The target is a DUF4252 domain-containing protein from Flavobacteriaceae.

Target sequence: MKLLTKISVTMMLIAGMISCDSGTSLQEYYVQSQERSDFLSLDIPASILKIEEVELSPEQREAYESVHKLNILAYKTNPDNTVDFEAEKSKVYDILSGTDYQELMRINANGNSGVVKYIGSDDAVDEVIIFGSNDTLGFALVRVLGDDMKPANMMKLMEVVQKGNINGEGLGQLKNFFDKN

Starting binder sequence: SPPSAKKPLLAFVILVIALIYILFFGDPSPAPEKAKDKIFSNDDGDPEEIFEEFLDDLEEERKKKAKKKQ

Co-folded model of the target and the binder:
């Protein structure tokens, strides 16, 4: 009798927990979605960009080295998958409602919806999440994975990227990779 | 009072999106430089509005590139 009562209470506690939260992490969602042909998934290590470090200041080099990789998960909507698209979009928003995700901004305009969130502190970011959707195109979930990424140093790195100082040889490798697909 | 921490994080997000754009289209875009200049001007522009304009500029460039490929 005592064992059956403890098992019943444990099962009710587990069921209550499942009912009270989404139960799926963003990483689990990414892994499960990769198994489906409805999704396009890309896992791009930062090293493939091959930025010439001789041209980087100490802060720019620290910023570059703090970024490990990008995960990109995309879902293209069409008339045949609208119900599934809305369900998958809702799952991502439910996951991103978790307390670990600090909101940077939201965008809601002309059928475009987006949210930008991060994990970590304002001056030492571990993960940036960019989620955007459009009811006629689909959605994209972008995760920037890193270790103590410092936004002020990232701003300094942006000067190199925008001025086209990134080695074209490194960009050529990325372009050739995508051209093979 | 300290300045908003939003501007450095927003510039970082713009950098990420700019890199993704280069990965898919093979060419850099002028839109990130324009958005950075607006973020850090002495004009206290709305960060959400600046970000939306940046995305609109990228979308227009994508459409032009798709049209050229046809």
């Amino acid at each position: 009798m005592k064992l059956l009562t403890k098992i019943s209470v444990t099962m009710m506690l587990i069921a209550g927990m499942i009912s009270c939260d989404s139960g799926t992490s963003l990483q689990e969602y990414y892994v499960q979605s990769q198994e489906r042909s409805d999704f396009l998934s890309l896992d791009i290590p930062a090293s493939i960009l091959k930025i010439e470090e001789v041209e980087l200041s100490p802060e720019q080099r620290e910023a570059y080295e703090s970024v490990h990789k990008l995960n990109i998960l995309a879902y293209k909507t069409n008339p045949d998958n609208t119900v599934d698209f809305e369900a998958e979009k809702s799952k991502v928003y439910d996951i991103l409602s978790g307390t670990d995700y600090q909101e940077l901004m939201r965008i809601n305009a002309n059928g475009n919806s987006g949210v930008v969130k991060y994990i970590g502190s304002d001056d030492a970011v571990d993960e940036v999440i960019i989620f955007g959707s459009n009811d006629t195109l689909g959605f994209a979930l972008v995760r920037v994975l890193g270790d103590d990424m410092k936004p002020a140093n990232m701003m300094k790195l942006m000067e190199v990227v925008q001025k086209g100082n990134i080695n074209g040889e490194g960009l050529g490798q990325l372009k050739n990779f995508f051209d093979k697909n | 009072s300290p300045p908003s921490a939003k501007k450095p994080l927003l510039a970082f997000v713009i950098l990420v999106i700019a890199l993704i754009y280069i990965l898919f289209f093979g060419d850099p875009s002028p839109a990130p430089e324009k958005a950075k200049d607006k973020i850090f001007s002495n004009d206290d522009g709305d960060p959400e509005e600046i970000f939306e304009e940046f995305l609109d500029d990228l979308e227009e460039e994508r459409k032009k590139k798709a049209k050229k490929k046809q």

All structures and changes in binding described here are computed, not measured.

## Variant 1: p.Leu10Asn

The p.Leu10Asn variant is predicted to bind far less strongly than its parent, the starting design. Leu10, in the binder's first helix, rests against target Met105, whereas asparagine yields no reliable model of the complex. A polar amide is probably a poor partner for this greasy side chain. The mutation is dropped.

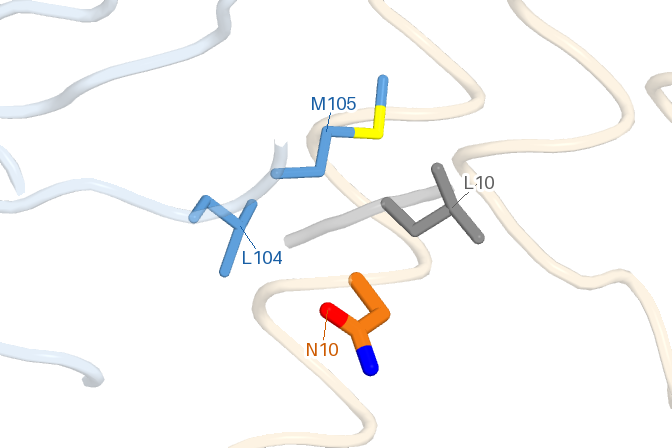
p.Leu10Asn beside target Leu104 and Met105, with the old side chain gray, the new one orange and target residues blue. These views use one predicted model apiece and draw its polar contacts as dashes; only those that persist from model to model count as bonds in the text.

## Variant 2: p.Phe51Val

Bearing p.Phe51Val, the binder has essentially unchanged predicted affinity. Phe51, in the third helix, lies against target Met105 and Ile107, while valine reaches only Met105. A smaller hydrophobic group apparently suffices, but with no gain the parent stays.

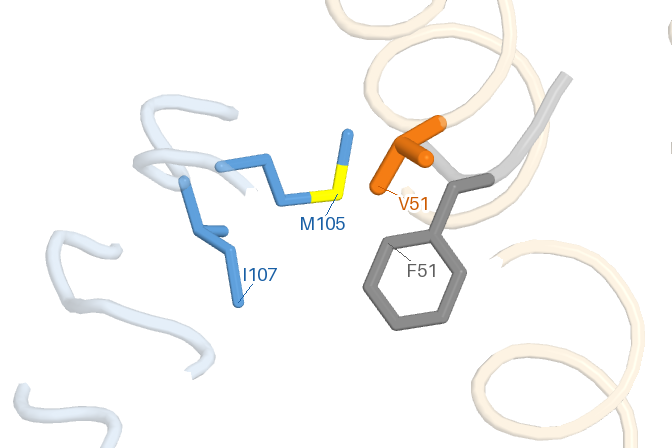
p.Phe51Val with target Met105 and Ile107.

## Variant 3: p.Leu15Lys and p.Val16Ser

Together, p.Leu15Lys and p.Val16Ser leave a weaker predicted binder. In the parent's first helix, Leu15 meets target Met158 and Val161, and Val16 meets target Ile130 and Val144. The variant sits differently, with Lys15 against target Met155 and Ser16 just grazing target Met158. Putting polar groups on a hydrophobic face is the likely cost, though neither mutation can be blamed individually. Both are dropped.

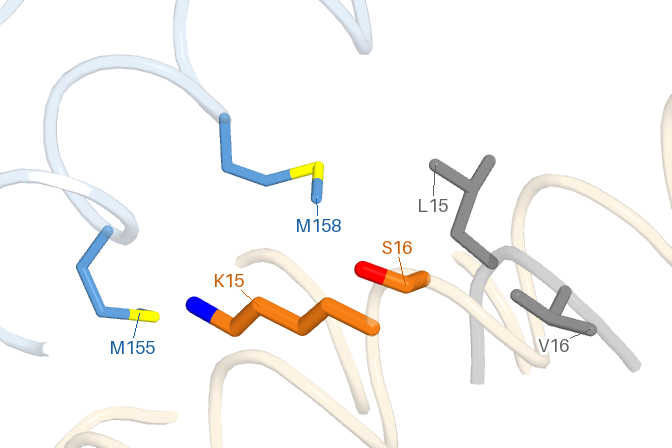
p.Leu15Lys and p.Val16Ser with target Met155 and Met158, the old binder laid onto the new pose.

## Variant 4: p.Glu33Lys

With p.Glu33Lys, predicted affinity falls. Glu33, in the second helix, lies against target Gln162; with lysine, the binder cannot be placed with confidence. A positive charge may be unwelcome near target Lys163, although the parent's contact does not establish this. Glu33 stays.

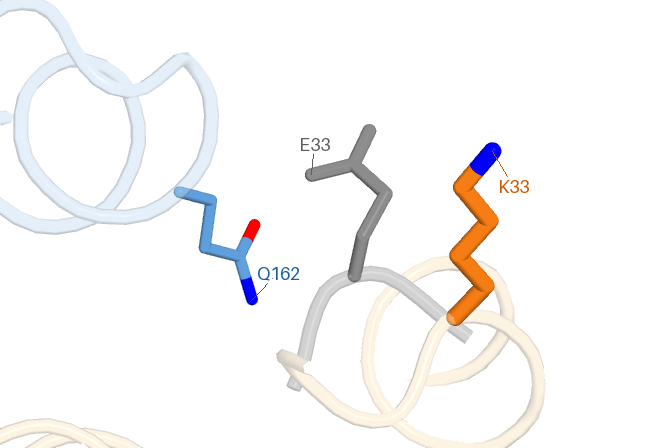
p.Glu33Lys near target Gln162, the variant laid onto the parent's pose.

## Variant 5: p.Leu23Phe and p.Glu33Asp

Predicted affinity for the variant carrying p.Leu23Phe and p.Glu33Asp stays about the same. Position 23, in the first helix, exchanges target Leu174 and Phe178 for Leu171, one hydrophobic contact surface for another. The shorter Asp33 only brushes target Gln162 and Lys163. Both mutations conserve their chemistry, which may explain the tolerance. Neither is kept.

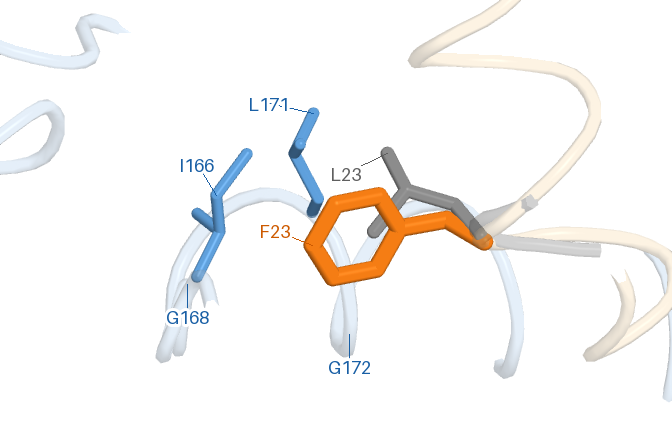
p.Leu23Phe with target Ile166, Gly168, Leu171 and Gly172, the old binder laid onto the new pose.

## Variant 6: p.Leu9His

On this prediction, p.Leu9His would make binding much weaker. Leu9, in the first helix, nestles among target Leu104, Tyr118 and Pro151, and histidine gives no dependable pose. Its flat, polar ring probably suits this hydrophobic pocket poorly. Leu9 stays.

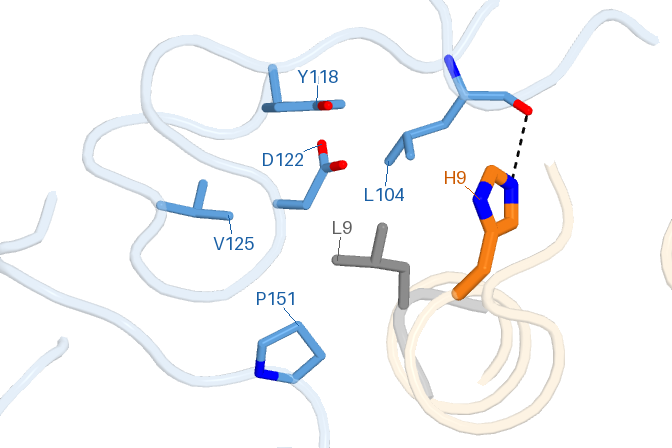
p.Leu9His among target Leu104, Tyr118, Asp122, Val125 and Pro151.

## Variant 7: p.Lys36Leu

In the model, the p.Lys36Leu variant seems to bind about as strongly as the parent. Lys36, in the second helix, leans on target Met158, while leucine finds no lasting partner. The lysine contact appears dispensable, or is offset by small rearrangements elsewhere. The parent is retained.

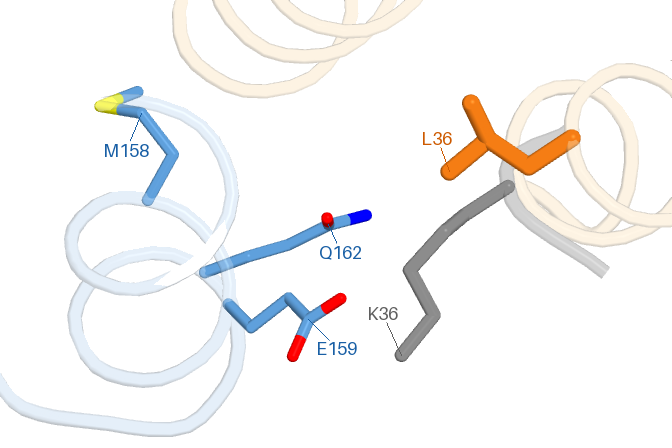
p.Lys36Leu near target Met158, Glu159 and Gln162.

## Variant 8: p.Glu33Ile

Bearing p.Glu33Ile, the binder is expected to hold the target with much the same strength. Isoleucine only skims target Gln162, against which glutamate rested. A negative charge thus seems unnecessary here, suggesting that variant 4 suffers from gaining lysine rather than from losing glutamate. The mutation is not kept.

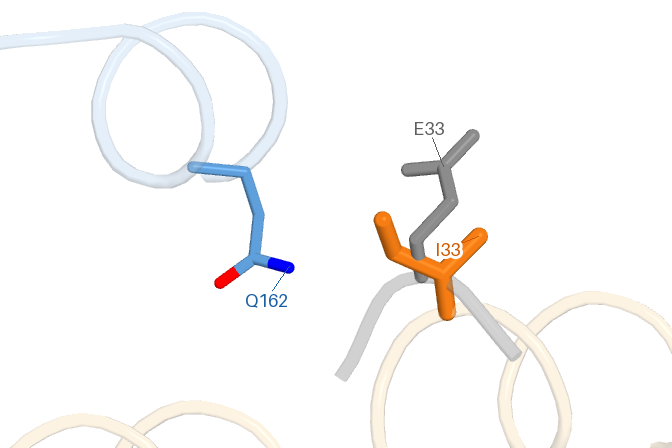
p.Glu33Ile beside target Gln162.

## Variant 9: p.Val13Ala and p.Lys36Tyr

Combining p.Val13Ala and p.Lys36Tyr leaves a binder of similar predicted strength. Val13, in the first helix, touches target Val116 and Ile130, and alanine retains only Ile130. Position 36 moves from target Met158 to Gln162. A smaller residue at 13 looks tolerable, though compensation by the tyrosine cannot be excluded. The parent stays.

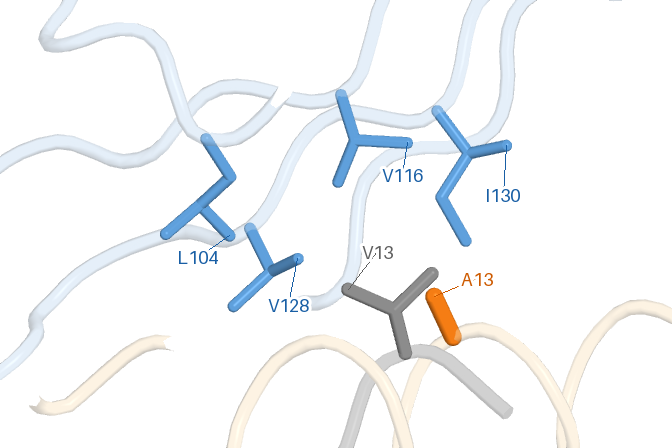
p.Val13Ala with target Leu104, Val116, Val128 and Ile130.

## Variant 10: p.Val13Phe

With p.Val13Phe, the computed affinity for the target drops. Valine fits against target Val116 and Ile130, but phenylalanine produces no trustworthy complex. Since alanine appears tolerated, the likely problem is bulk: the target's strands may leave no room for a ring. Val13 is retained.

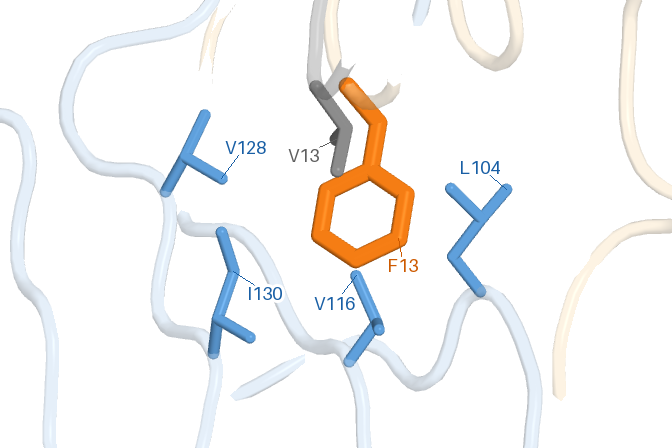
p.Val13Phe with target Leu104, Val116, Val128 and Ile130.

## Variant 11: p.Ile17Leu

Predicted affinity for the p.Ile17Leu variant is about unchanged. Both side chains reach from the first helix to target Ile130. They match in size and hydrophobic character, so their different branching seems to matter little. The starting design remains the parent.

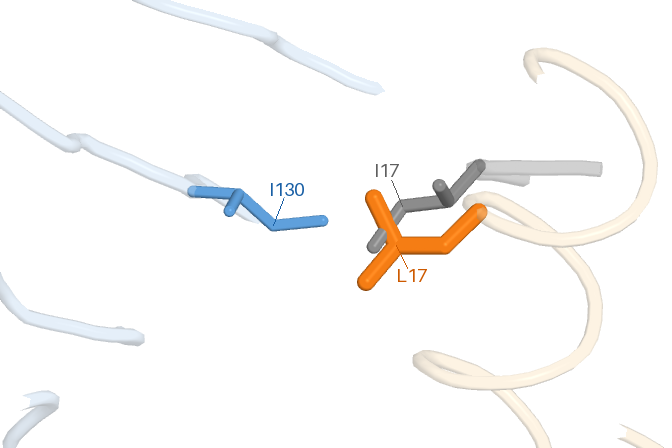
p.Ile17Leu against target Ile130.

## Variant 12: p.Glu59Gln

On this prediction, p.Glu59Gln would make binding stronger. Glu59, in the third helix, has no stable target contact. Glutamine lightly touches target Asn110 and Asn112, and binder Asp56 gains a hydrogen bond to Asn110. A neutral amide, able to both donate and accept hydrogen bonds, may help this helix settle beside the asparagines. This variant becomes the parent.

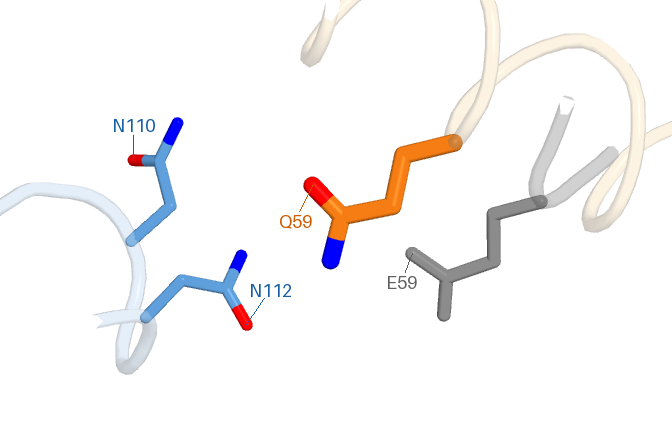
p.Glu59Gln near target Asn110 and Asn112.

## Variant 13: p.Phe51Tyr

The p.Phe51Tyr variant is predicted to bind far less strongly than the new parent. Tyrosine keeps phenylalanine's contacts with target Met105 and Ile107 and adds Val116, so the contacts alone do not explain the loss. Given that valine is tolerated, one plausible cause is burial of the hydroxyl without a hydrogen-bonding partner. Phe51 stays.

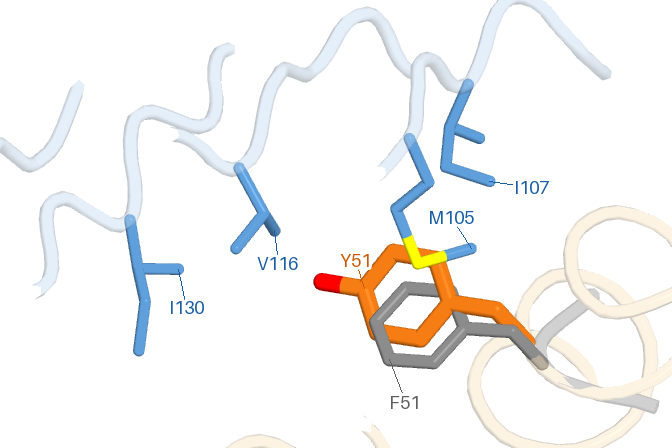
p.Phe51Tyr with target Met105, Ile107, Val116 and Ile130.

## Variant 14: p.Phe24Met

Bearing p.Phe24Met, the binder is predicted to bind more strongly. Phe24, late in the first helix, touches target Phe178. Methionine instead lies along target Leu171, Leu174 and Lys175, and binder Ile20 also gains Leu171. A flexible hydrophobic chain probably follows this surface better than a rigid ring. The mutation joins p.Glu59Gln in the parent.

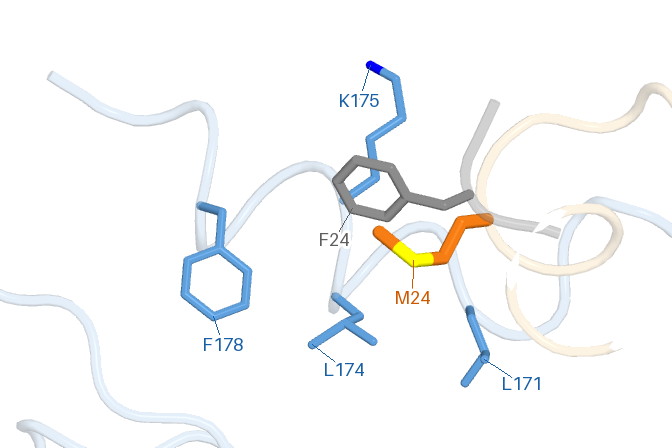
p.Phe24Met with target Leu171, Leu174, Lys175 and Phe178.

## Variant 15: p.Glu48Asp

The mutation p.Glu48Asp leaves a weaker binder by prediction. Both residues touch target Met105 from the third helix, so the reason is not evident from that contact. Aspartate may bring its charge closer to the methionine, and it generally favors helices less than glutamate does. Glu48 stays.

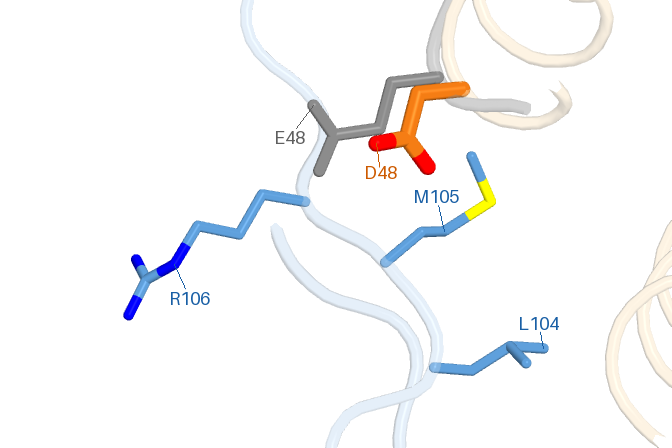
p.Glu48Asp with target Leu104, Met105 and Arg106.

## Variant 16: p.Leu23Gln and p.Lys69Glu

With p.Leu23Gln and p.Lys69Glu, predicted affinity rises. In the current parent, Leu23 lies against target Ile48, Ile166 and Leu171, with a backbone hydrogen bond to Leu171. Gln23 keeps that bond, adds a backbone bond to target Gly170 and rests on target Gly168 and Leu171. Its side chain also hydrogen-bonds to the backbone of target Asn167, Glu169 and Gly170.

An amide can satisfy a loop's exposed backbone, which neither leucine nor phenylalanine can do with its side chain. Position 69, near the binder's C-terminus, has no consistent target contact before or after. Gln23 is therefore the likelier contributor, but the two are not tested separately. Both are kept.

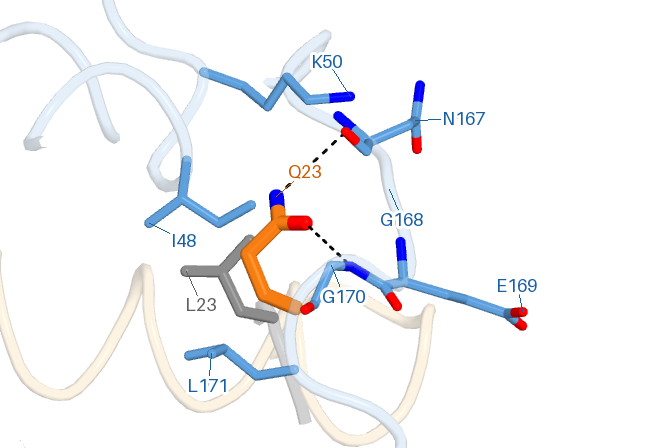
p.Leu23Gln with target Ile48, Lys50 and the loop from Asn167 to Leu171.

## The resulting design

The best design is variant 16, carrying p.Leu23Gln, p.Phe24Met, p.Glu59Gln and p.Lys69Glu. It is predicted to bind far more strongly than the starting design, with a confidently modelled interface.

Final binder sequence: SPPSAKKPLLAFVILVIALIYIQMFGDPSPAPEKAKDKIFSNDDGDPEEIFEEFLDDLQEERKKKAKKEQ

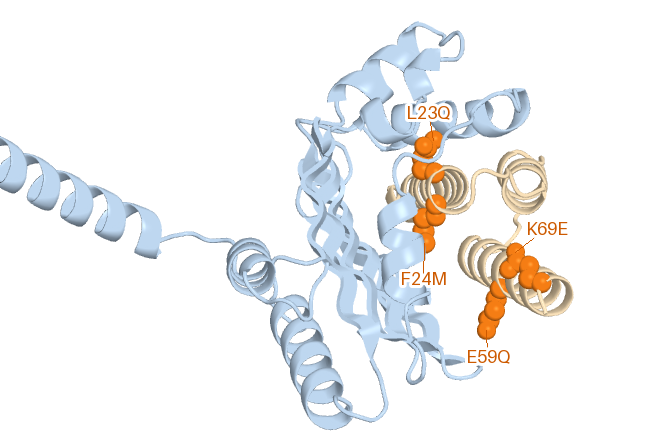
The final complex, with the target pale blue, the binder pale orange and side chains that differ from the start as orange spheres.

## What the target wants

The predictions favor a hydrophobic first helix as the core of the interface. Binder Leu9 sits by target Leu104, Tyr118 and Pro151, and Leu10 by target Met105. Binder Phe12, Leu15, Val16, Ile17, Leu19 and Ile20 extend this face, though most are not tested individually. Position 13 suits a small nonpolar residue, and position 51, in the third helix, accepts phenylalanine or valine.

Toward the edges, the models favor flexible methionine at 24, a neutral amide at 59 beside target Asn112, and probably glutamine at 23 to engage the target's loop backbone. Positions 33 and 36 are comparatively permissive.

The predictions argue against polar residues at 9 and 10, the polar pair at 15 and 16, a bulky ring at 13, tyrosine at 51, lysine at 33 and aspartate at 48.